# Editing a nanobody against a Prosthecomicrobium hirschii protein

The target is an AMP-dependent synthetase/ligase domain-containing protein from Prosthecomicrobium hirschii, possibly just one domain of it. The site spans its N-terminus, a stretch of strand and a neighbouring helix.

Target sequence: MAFVQSDLDALDAAMRGGVKSLRTADGKTIEYQSVSDYQRLRAMMLDDIAAASPARVSRSLVVGHDRG

Starting nanobody (VHH): QVQLVESGGGSVQAGGSLRLSCAASGSTLSDYGIGWFRQAPGKEREGVAALPPKINLKYYANSVKGRFTVSLDNAKNTVYLQMNSLKPEDTALYYCAADRKESSEALEPDNYAYWGQGTQVTVSA

Predicted starting complex, target first:
Amino acid sequence: MAFVQSDLDALDAAMRGGVKSLRTADGKTIEYQSVSDYQRLRAMMLDDIAAASPARVSRSLVVGHDRG
Amino acid sequence: QVQLVESGGGSVQAGGSLRLSCAASGSTLSDYGIGWFRQAPGKEREGVAALPPKINLKYYANSVKGRFTVSLDNAKNTVYLQMNSLKPEDTALYYCAADRKESSEALEPDNYAYWGQGTQVTVSA
């Protein structure tokens, strides 16, 4: 299952807490060893989130927007 | 093309440990994502642990986190699965699998092209 926003939130929380692992929404644990591996994992998560999340507008500026 | 041979399976009492090996030939494993999978009788094959290609990340199913450790020995072209604190629920046929594709779904068996024959792990209560 591709990464979702809650996975990114969990990764950032783990890094703030000095923990080298996170639990993903689909029930996996991912361990990283270095800051560079953390940064690469974070980039992978951002890519998945962007690919799965069509462009969004704020609720106060809602327009009819269909996304692929 | 890579060929994979698992070894290290056997019978052990609950609480015990085993180390599985997956020796590769024909290609260098560091170019591949490697996964360990298992299938118990009457169940679907499931991902247990994985190493994506060319990055030092380790993926674990929640059911094995803290008990199993996956690692790569580049010099021996071999991936290991160290299984500690084994439970009867860990009883299964264990496979290693390899693929060149980098994927966030490293524990999904459908993402792997190359498979070993499997090694049996049996954990008695």
């Amino acid at each position: 299952m591709a990464f979702v926003q809650s996975d990114l939130d969990a990764l950032d929380a783990a890094m703030r807490g000095g923990v080298k692992s996170l639990r993903t929404a689909d029930g996996k644990t991912i361990e990283y060893q270095s800051v560079s591996d953390y940064q690469r994992l974070r980039a992978m998560m951002l890519d998945d989130i962007a690919a799965a999340s069509p462009a969004r507008v704020s609720r106060s500026l809602v327009v009819g927007h269909d996304r692929g | 093309q890579v060929q994979l041979v698992e070894s290290g399976g056997g019978s052990v009492q609950a609480g015990g440990s085993l180390r599985l090996s997956c020796a590769a030939s024909g290609s260098t494993l560091s170019d591949y994502g490697i996964g360990w999978f298992r299938q118990a009788p009457g169940k679907e094959r499931e991902g247990v642990a994985a190493l994506p290609p060319k990055i030092n990340l380790k993926y674990y199913a929640n059911s094995v986190k803290g008990r199993f450790t996956v690692s790569l020995d580049n010099a021996k072209n071999t991936v290991y699965l160290q299984m500690n604190s084994l439970k009867p629920e860990d009883t299964a046929l264990y496979y290693c699998a390899a693929d060149r594709k980098e994927s966030s779904e490293a524990l999904e068996p459908d993402n792997y092209a190359y498979w070993g024959q499997g090694t049996q792990v049996t954990v008695s209560a």

Numbering is sequential along each chain, not by an antibody scheme. Every structure and outcome here is a computed view of the interface, not a lab result. Edits are always in the binder, and each candidate is built on and compared with the baseline, the best design so far.

## p.Lys58Arg

Lys58 in CDR2 makes a backbone-to-backbone hydrogen bond with target Glu31. Carrying Arg, the binder is predicted to bind much like the baseline, which stays. The bond persists, plausibly because it needs neither side chain.

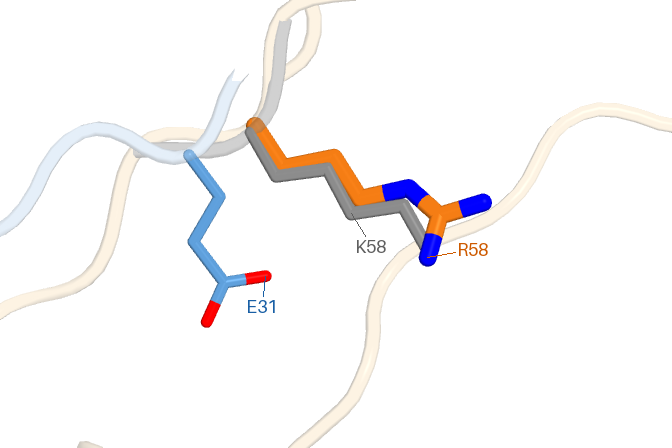
Position 58 going from Lys (gray) to Arg (orange), beside target Glu31 (blue). Throughout, dashed lines are the polar contacts of just the one model drawn; the discussion ignores those that don't recur across predictions.

## p.Ile55Asn/p.Lys58Arg

Ile55 in CDR2 rests against target Arg40, and Lys58 pairs with target Glu31. Following these edits, the modelled complex is far more stable, and this becomes the baseline.

Both contacts remain. Binder Leu57 trades target Ile30 for Asp37, binder Asn62 gains contacts with target Arg23 and Gly27, and binder Lys54 loses its hydrogen bond to target Arg40. Since Arg58 alone changes little, Asn55 probably makes the difference, perhaps because a small, neutral amide suits this charged patch.

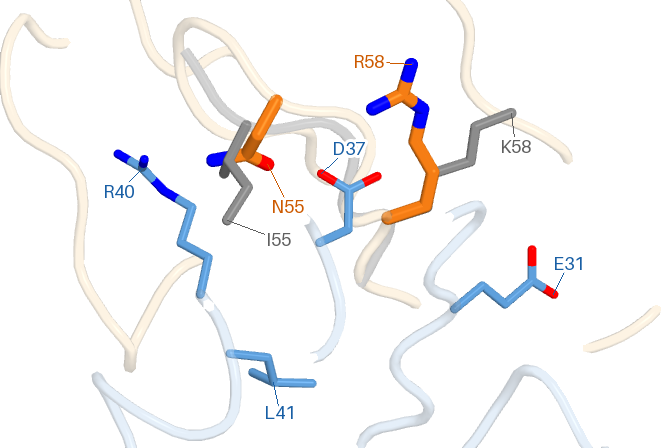
p.Ile55Asn/p.Lys58Arg with target Glu31, Asp37, Arg40 and Leu41.

## p.Leu57Ile/p.Ser104Gly/p.Leu107Ile

Leu57 contacts target Tyr32, Asp37 and Leu41. In CDR3, Ser104 touches target Phe3 and hydrogen-bonds to Asp48, while Leu107 lies against target Lys28. With these edits, the binder is predicted to bind about as tightly, so the baseline stays.

Ile57 exchanges target Tyr32 for Arg40, Gly104 makes a backbone hydrogen bond to target Lys28 in place of serine's contacts, and Ile107 keeps Lys28. Gains and losses may cancel.

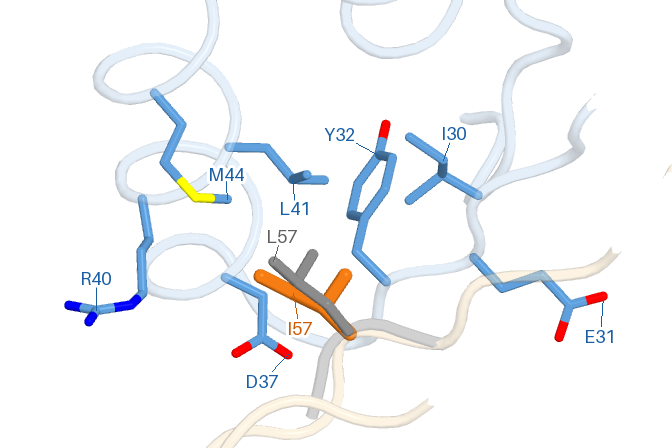
p.Leu57Ile with target Tyr32, Asp37, Arg40 and Leu41.

## p.Tyr59His

Tyr59 in CDR2 packs against target Lys28 and Ile30. Versus the baseline, His is predicted to bind far worse and is dropped. No reliable binding mode emerges. The smaller, more polar ring probably covers Ile30 and the lysine's carbon chain poorly.

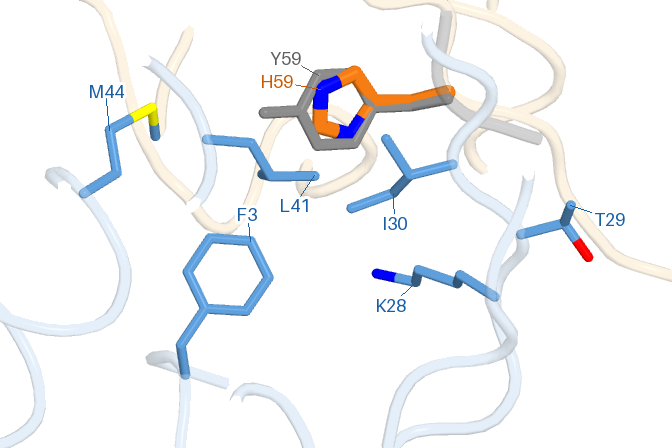
p.Tyr59His with target Phe3, Lys28 and Ile30.

## p.Leu57Ile/p.Arg58Lys/p.Glu102Leu

Leu57 contacts target Tyr32, Asp37 and Leu41, and Arg58 pairs with target Glu31. Glu102 in CDR3 forms a salt bridge with target Arg40 and touches Met44. This candidate's predicted binding is severely impaired, and it is set aside.

Ile57 loses target Tyr32, Lys58 keeps its backbone bond, and Leu102 only grazes target Met44. The lost salt bridge is the natural suspect, though it is not isolated.

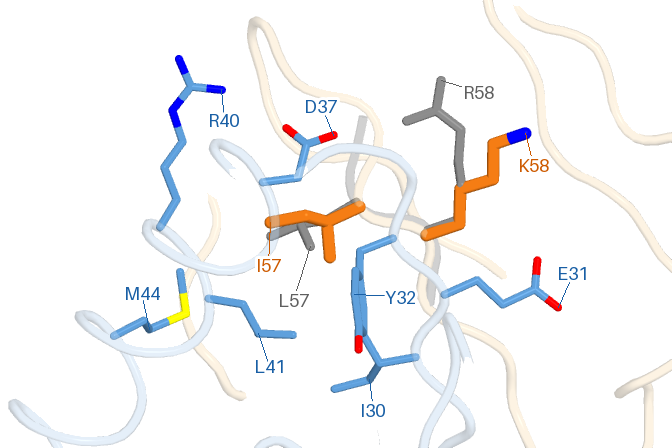
p.Leu57Ile/p.Arg58Lys with target Glu31, Tyr32, Asp37 and Leu41.

## p.Tyr59Arg

Tyr59 covers target Lys28 and Ile30. What Arg does to predicted binding is reduce it sharply, so Tyr stays. The model cannot place the binder with confidence. A flexible cation beside a lysine is probably a poor substitute for a broad ring.

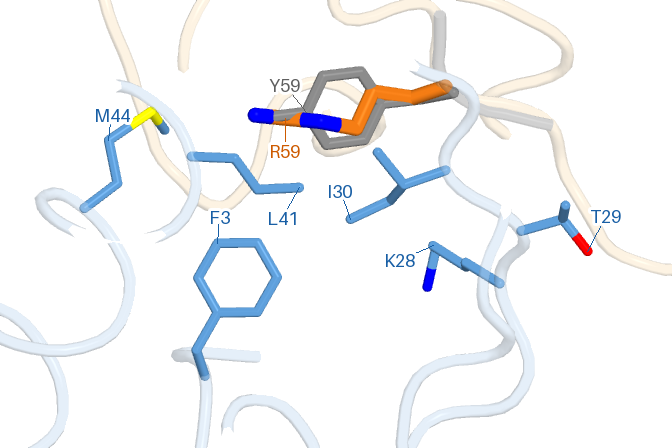
p.Tyr59Arg with target Phe3, Lys28 and Ile30.

## p.Thr28Leu/p.Leu107Phe/p.Glu108Arg

Binder Thr28 (CDR1) and Glu108 (CDR3) have no lasting target contact, while Leu107 touches target Lys28. Carrying these edits, the nanobody is predicted to be a stronger binder and becomes the baseline.

Only Phe107 holds a steady contact, still with target Lys28. An aromatic face may suit lysine well, but the credit belongs to the three edits together.

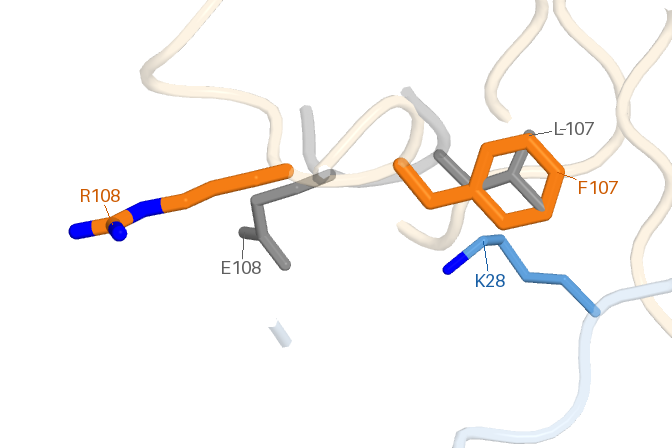
p.Leu107Phe/p.Glu108Arg with target Lys28.

## p.Asn55Lys/p.Ser104Asp/p.Phe107Leu

Asn55 touches target Arg40, Ser104 meets target Phe3 and Asp48, and Phe107 lies on target Lys28. Following these edits, the predicted complex is much less stable, and none is kept. Its geometry is uncertain, but Lys near target Arg40 and Asp near target Asp48 could both cause repulsion.

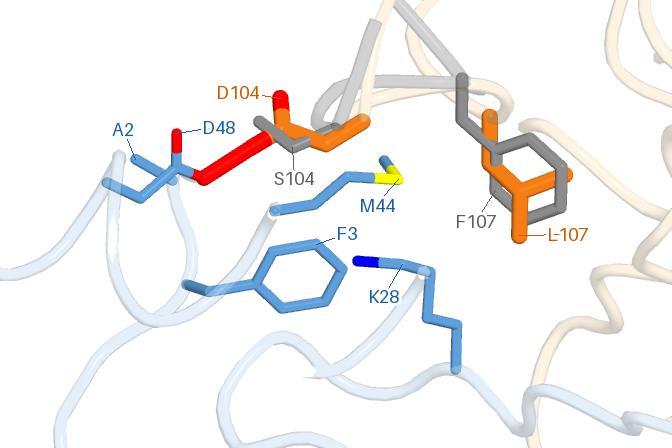
p.Ser104Asp/p.Phe107Leu with target Phe3, Lys28 and Asp48.

## p.Glu102Gln/p.Phe107Leu

Glu102 engages target Arg40 and Met44, and Phe107 contacts target Lys28. With these edits, the binder is expected to bind far less tightly, leaving the baseline in place.

Leu107 still reaches target Lys28, but Gln102 holds no steady contact. Gln resembles Glu in shape, which suggests the charge matters, although losing Phe may contribute.

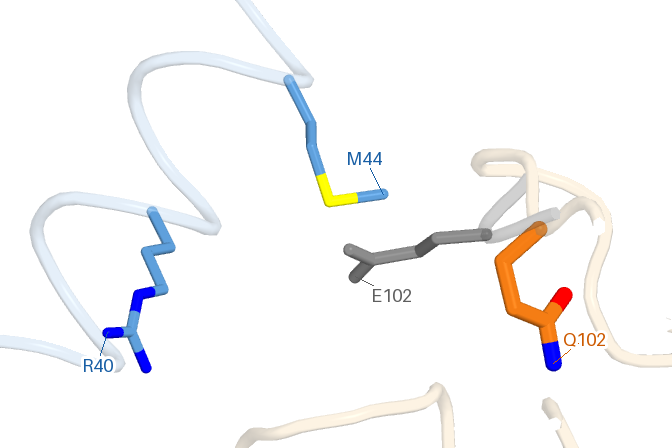
p.Glu102Gln with target Arg40 and Met44.

## p.Arg58Thr/p.Glu105Tyr/p.Phe107Glu

Arg58 pairs with target Glu31, and Phe107 contacts target Lys28. Glu105 in CDR3 touches target Met1 and Ala2, hydrogen-bonding to Met1's backbone. Versus the baseline, this candidate is predicted to bind far worse and is discarded.

No dependable pose results. Removing a carboxylate from the target's N-terminus could hurt, but the edits cannot be separated.

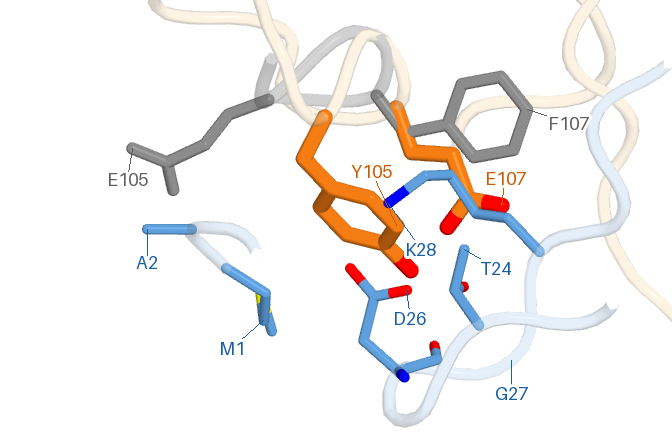
p.Glu105Tyr/p.Phe107Glu laid onto the baseline pose, with target Met1, Ala2 and Lys28.

## p.Asn55His/p.Glu102Asp

Asn55 and Glu102 both meet target Arg40, and Glu102 also touches target Met44. Carrying these edits, the binder is heavily impaired in predicted binding, so the baseline holds.

His55 keeps its contact and Asp102 keeps the salt bridge, but misses target Met44. Charge alone evidently does not suffice: Asp may be too short, or His too bulky.

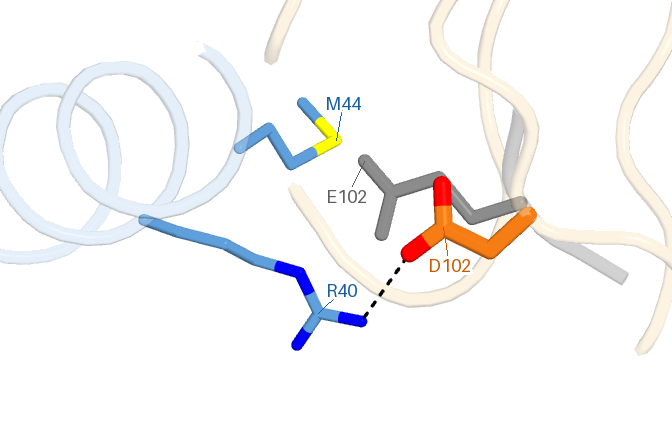
p.Glu102Asp with target Arg40 and Met44.

## p.Pro52Leu

Pro52 in CDR2 has no steady target contact. What Leu does to predicted binding is improve it, giving a new baseline.

Leu52 only brushes target Met44. Binder Asn56 now engages target Asp37 through its side chain rather than its backbone, and Glu105 adds a hydrogen bond to target Ala2. Binder Asn55 eases off target Arg40, and Leu57 off Asp37. The benefit is probably indirect, with the loop settling differently without proline.

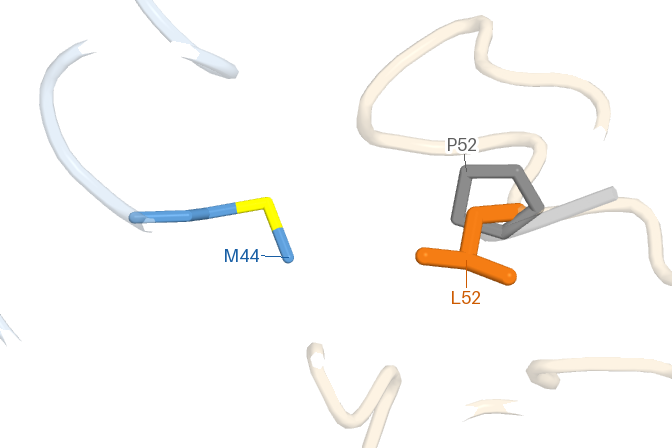
p.Pro52Leu with target Met44.

## p.Asn56Tyr/p.Arg58Tyr/p.Ser104Tyr

Asn56 hydrogen-bonds to target Asp37, Arg58 to target Glu31, and Ser104 to target Asp48. Carrying three tyrosines, the candidate is predicted to be a much weaker binder and is dropped. No convincing complex forms in the model, perhaps because the rings crowd compact polar contacts.

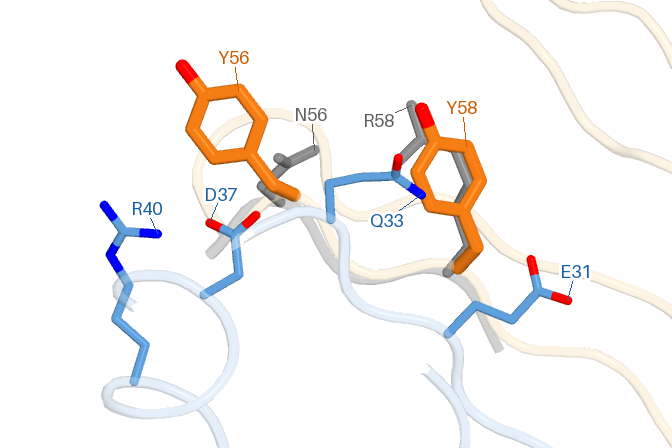
p.Asn56Tyr/p.Arg58Tyr with target Glu31, Gln33, Asp37 and Arg40.

## p.Asn55Arg/p.Tyr59Pro

Asn55 now skims target Asp37, Arg40 and Met44, while Tyr59 covers target Lys28 and Ile30. Following these edits, the computed complex is far less stable, and the baseline remains.

Arg55 packs against target Arg40 and Met44, but Pro59 hardly reaches the target strand. Losing the ring, distorting the backbone and pairing like charges could all contribute.

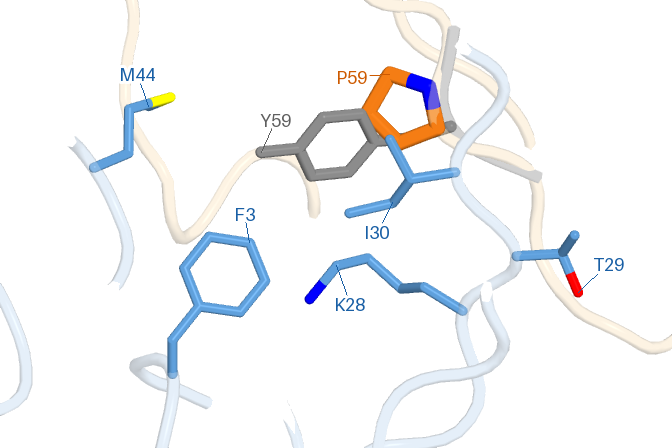
p.Tyr59Pro with target Lys28, Thr29 and Ile30.

## p.Asn55Asp/p.Leu57Ala

Asn55 lightly touches the target helix, and Leu57 sits against target Tyr32 and Leu41. With these edits, the binder is predicted to bind much less tightly, so neither is kept. The pose is unresolved. Ala may leave a hydrophobic gap, and Asp55 may be repelled by target Asp37.

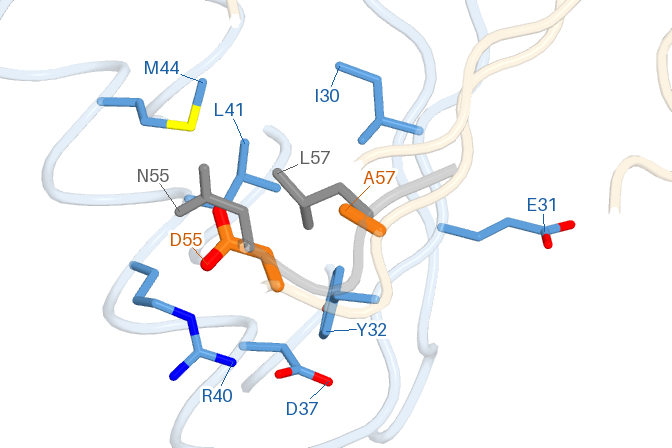
p.Asn55Asp/p.Leu57Ala laid onto the baseline pose, with target Tyr32, Asp37, Arg40 and Leu41.

## p.Arg58Asp/p.Ser104Gly

Arg58 pairs with target Glu31, and Ser104 contacts target Phe3 and Asp48. Versus the baseline, this pair is expected to bind far worse and is rejected.

The binder finds no clear placement. Gly104 appears in an earlier, tolerated combination, so suspicion falls on Asp58, an acid beside target Glu31.

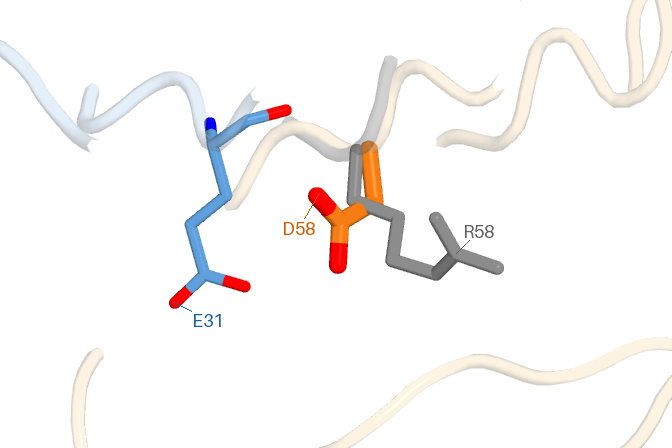
p.Arg58Asp laid onto the baseline pose, with target Glu31.

## p.Leu57Lys/p.Tyr59Leu/p.Glu105Val

Leu57 contacts target Tyr32 and Leu41, Tyr59 target Lys28 and Ile30, and Glu105 target Met1 and Ala2. This candidate's predicted binding is badly impaired, and the baseline stands.

There is no trustworthy pose. Putting charge in a hydrophobic patch, removing a ring and deleting hydrogen-bond acceptors are all plausible costs.

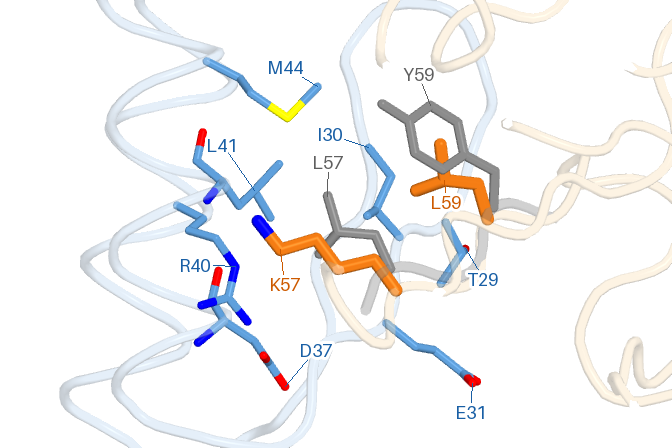
p.Leu57Lys/p.Tyr59Leu laid onto the baseline pose, with target Ile30, Asp37 and Leu41.

## p.Asn55Leu/p.Asn111Asp

Asn55 grazes the target helix, and Asn111 in CDR3 has no persistent contact. What these edits do to predicted binding is cut it steeply, so they are dropped.

Leu55 packs against target Met44, Asp111 remains unengaged, and binder Ser104 loses its hydrogen bond to target Asp48. CDR3 may shift, but the contacts do not explain the size of the loss.

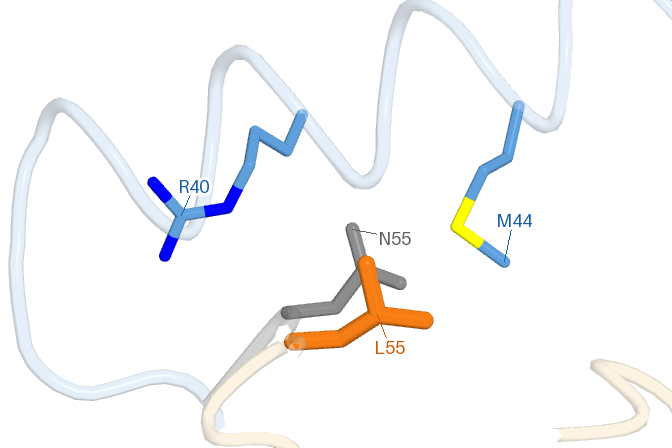
p.Asn55Leu with target Arg40 and Met44.

## p.Asn55Leu/p.Phe107Leu

Asn55 skims the target helix, and Phe107 rests on target Lys28. Carrying both leucines, the nanobody is predicted to be a weaker binder, and the baseline is retained.

Leu55 contacts target Arg40 and Met44, and Leu107 keeps target Lys28. Binder Asn62 gains a hydrogen bond to target Arg23 but loses contacts with Gly27 and Lys28. Extra packing at the helix may come at the strand's expense.

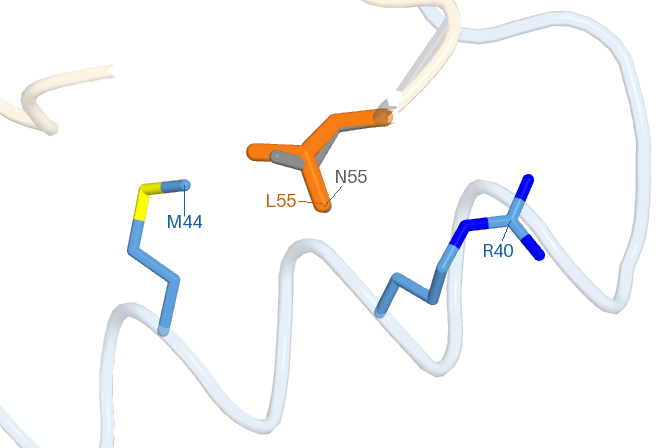
p.Asn55Leu with target Arg40 and Met44.

## The final design

The best design carries p.Thr28Leu/p.Pro52Leu/p.Ile55Asn/p.Lys58Arg/p.Leu107Phe/p.Glu108Arg. It is predicted to bind far better than the start, with a confidently modelled interface.

Final sequence: QVQLVESGGGSVQAGGSLRLSCAASGSLLSDYGIGWFRQAPGKEREGVAALLPKNNLRYYANSVKGRFTVSLDNAKNTVYLQMNSLKPEDTALYYCAADRKESSEAFRPDNYAYWGQGTQVTVSA

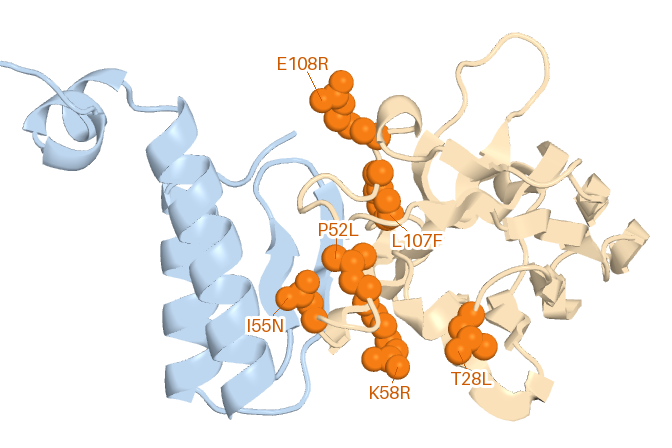
The final complex, with the target pale blue, the binder pale orange and changed side chains as orange spheres.

## What this target wants

The predictions favor backbone pairing of binder Arg58, Tyr60 and Asn62 with target Glu31, Thr29 and Gly27, supported by a salt bridge from binder Lys65 to Glu31. Alongside it, they favor Tyr59 over target Lys28 and Ile30, the clearest requirement from single edits, plus a branched hydrophobe at binder position 57 and Lys or Arg at 58.

Against the target helix, they favor compact, neutral Asn55 and Asn56, with Leu52 probably shaping the loop. In CDR3, they favor Glu102 for target Arg40, a small residue at 104 near target Asp48, Glu105 at the target's N-terminus and, tentatively, Phe107 against target Lys28. Most of these preferences rest on combined edits.

They argue against replacing Tyr59 or Glu102, putting bulk or charge at binder position 55, and placing acids beside target Glu31 or Asp48.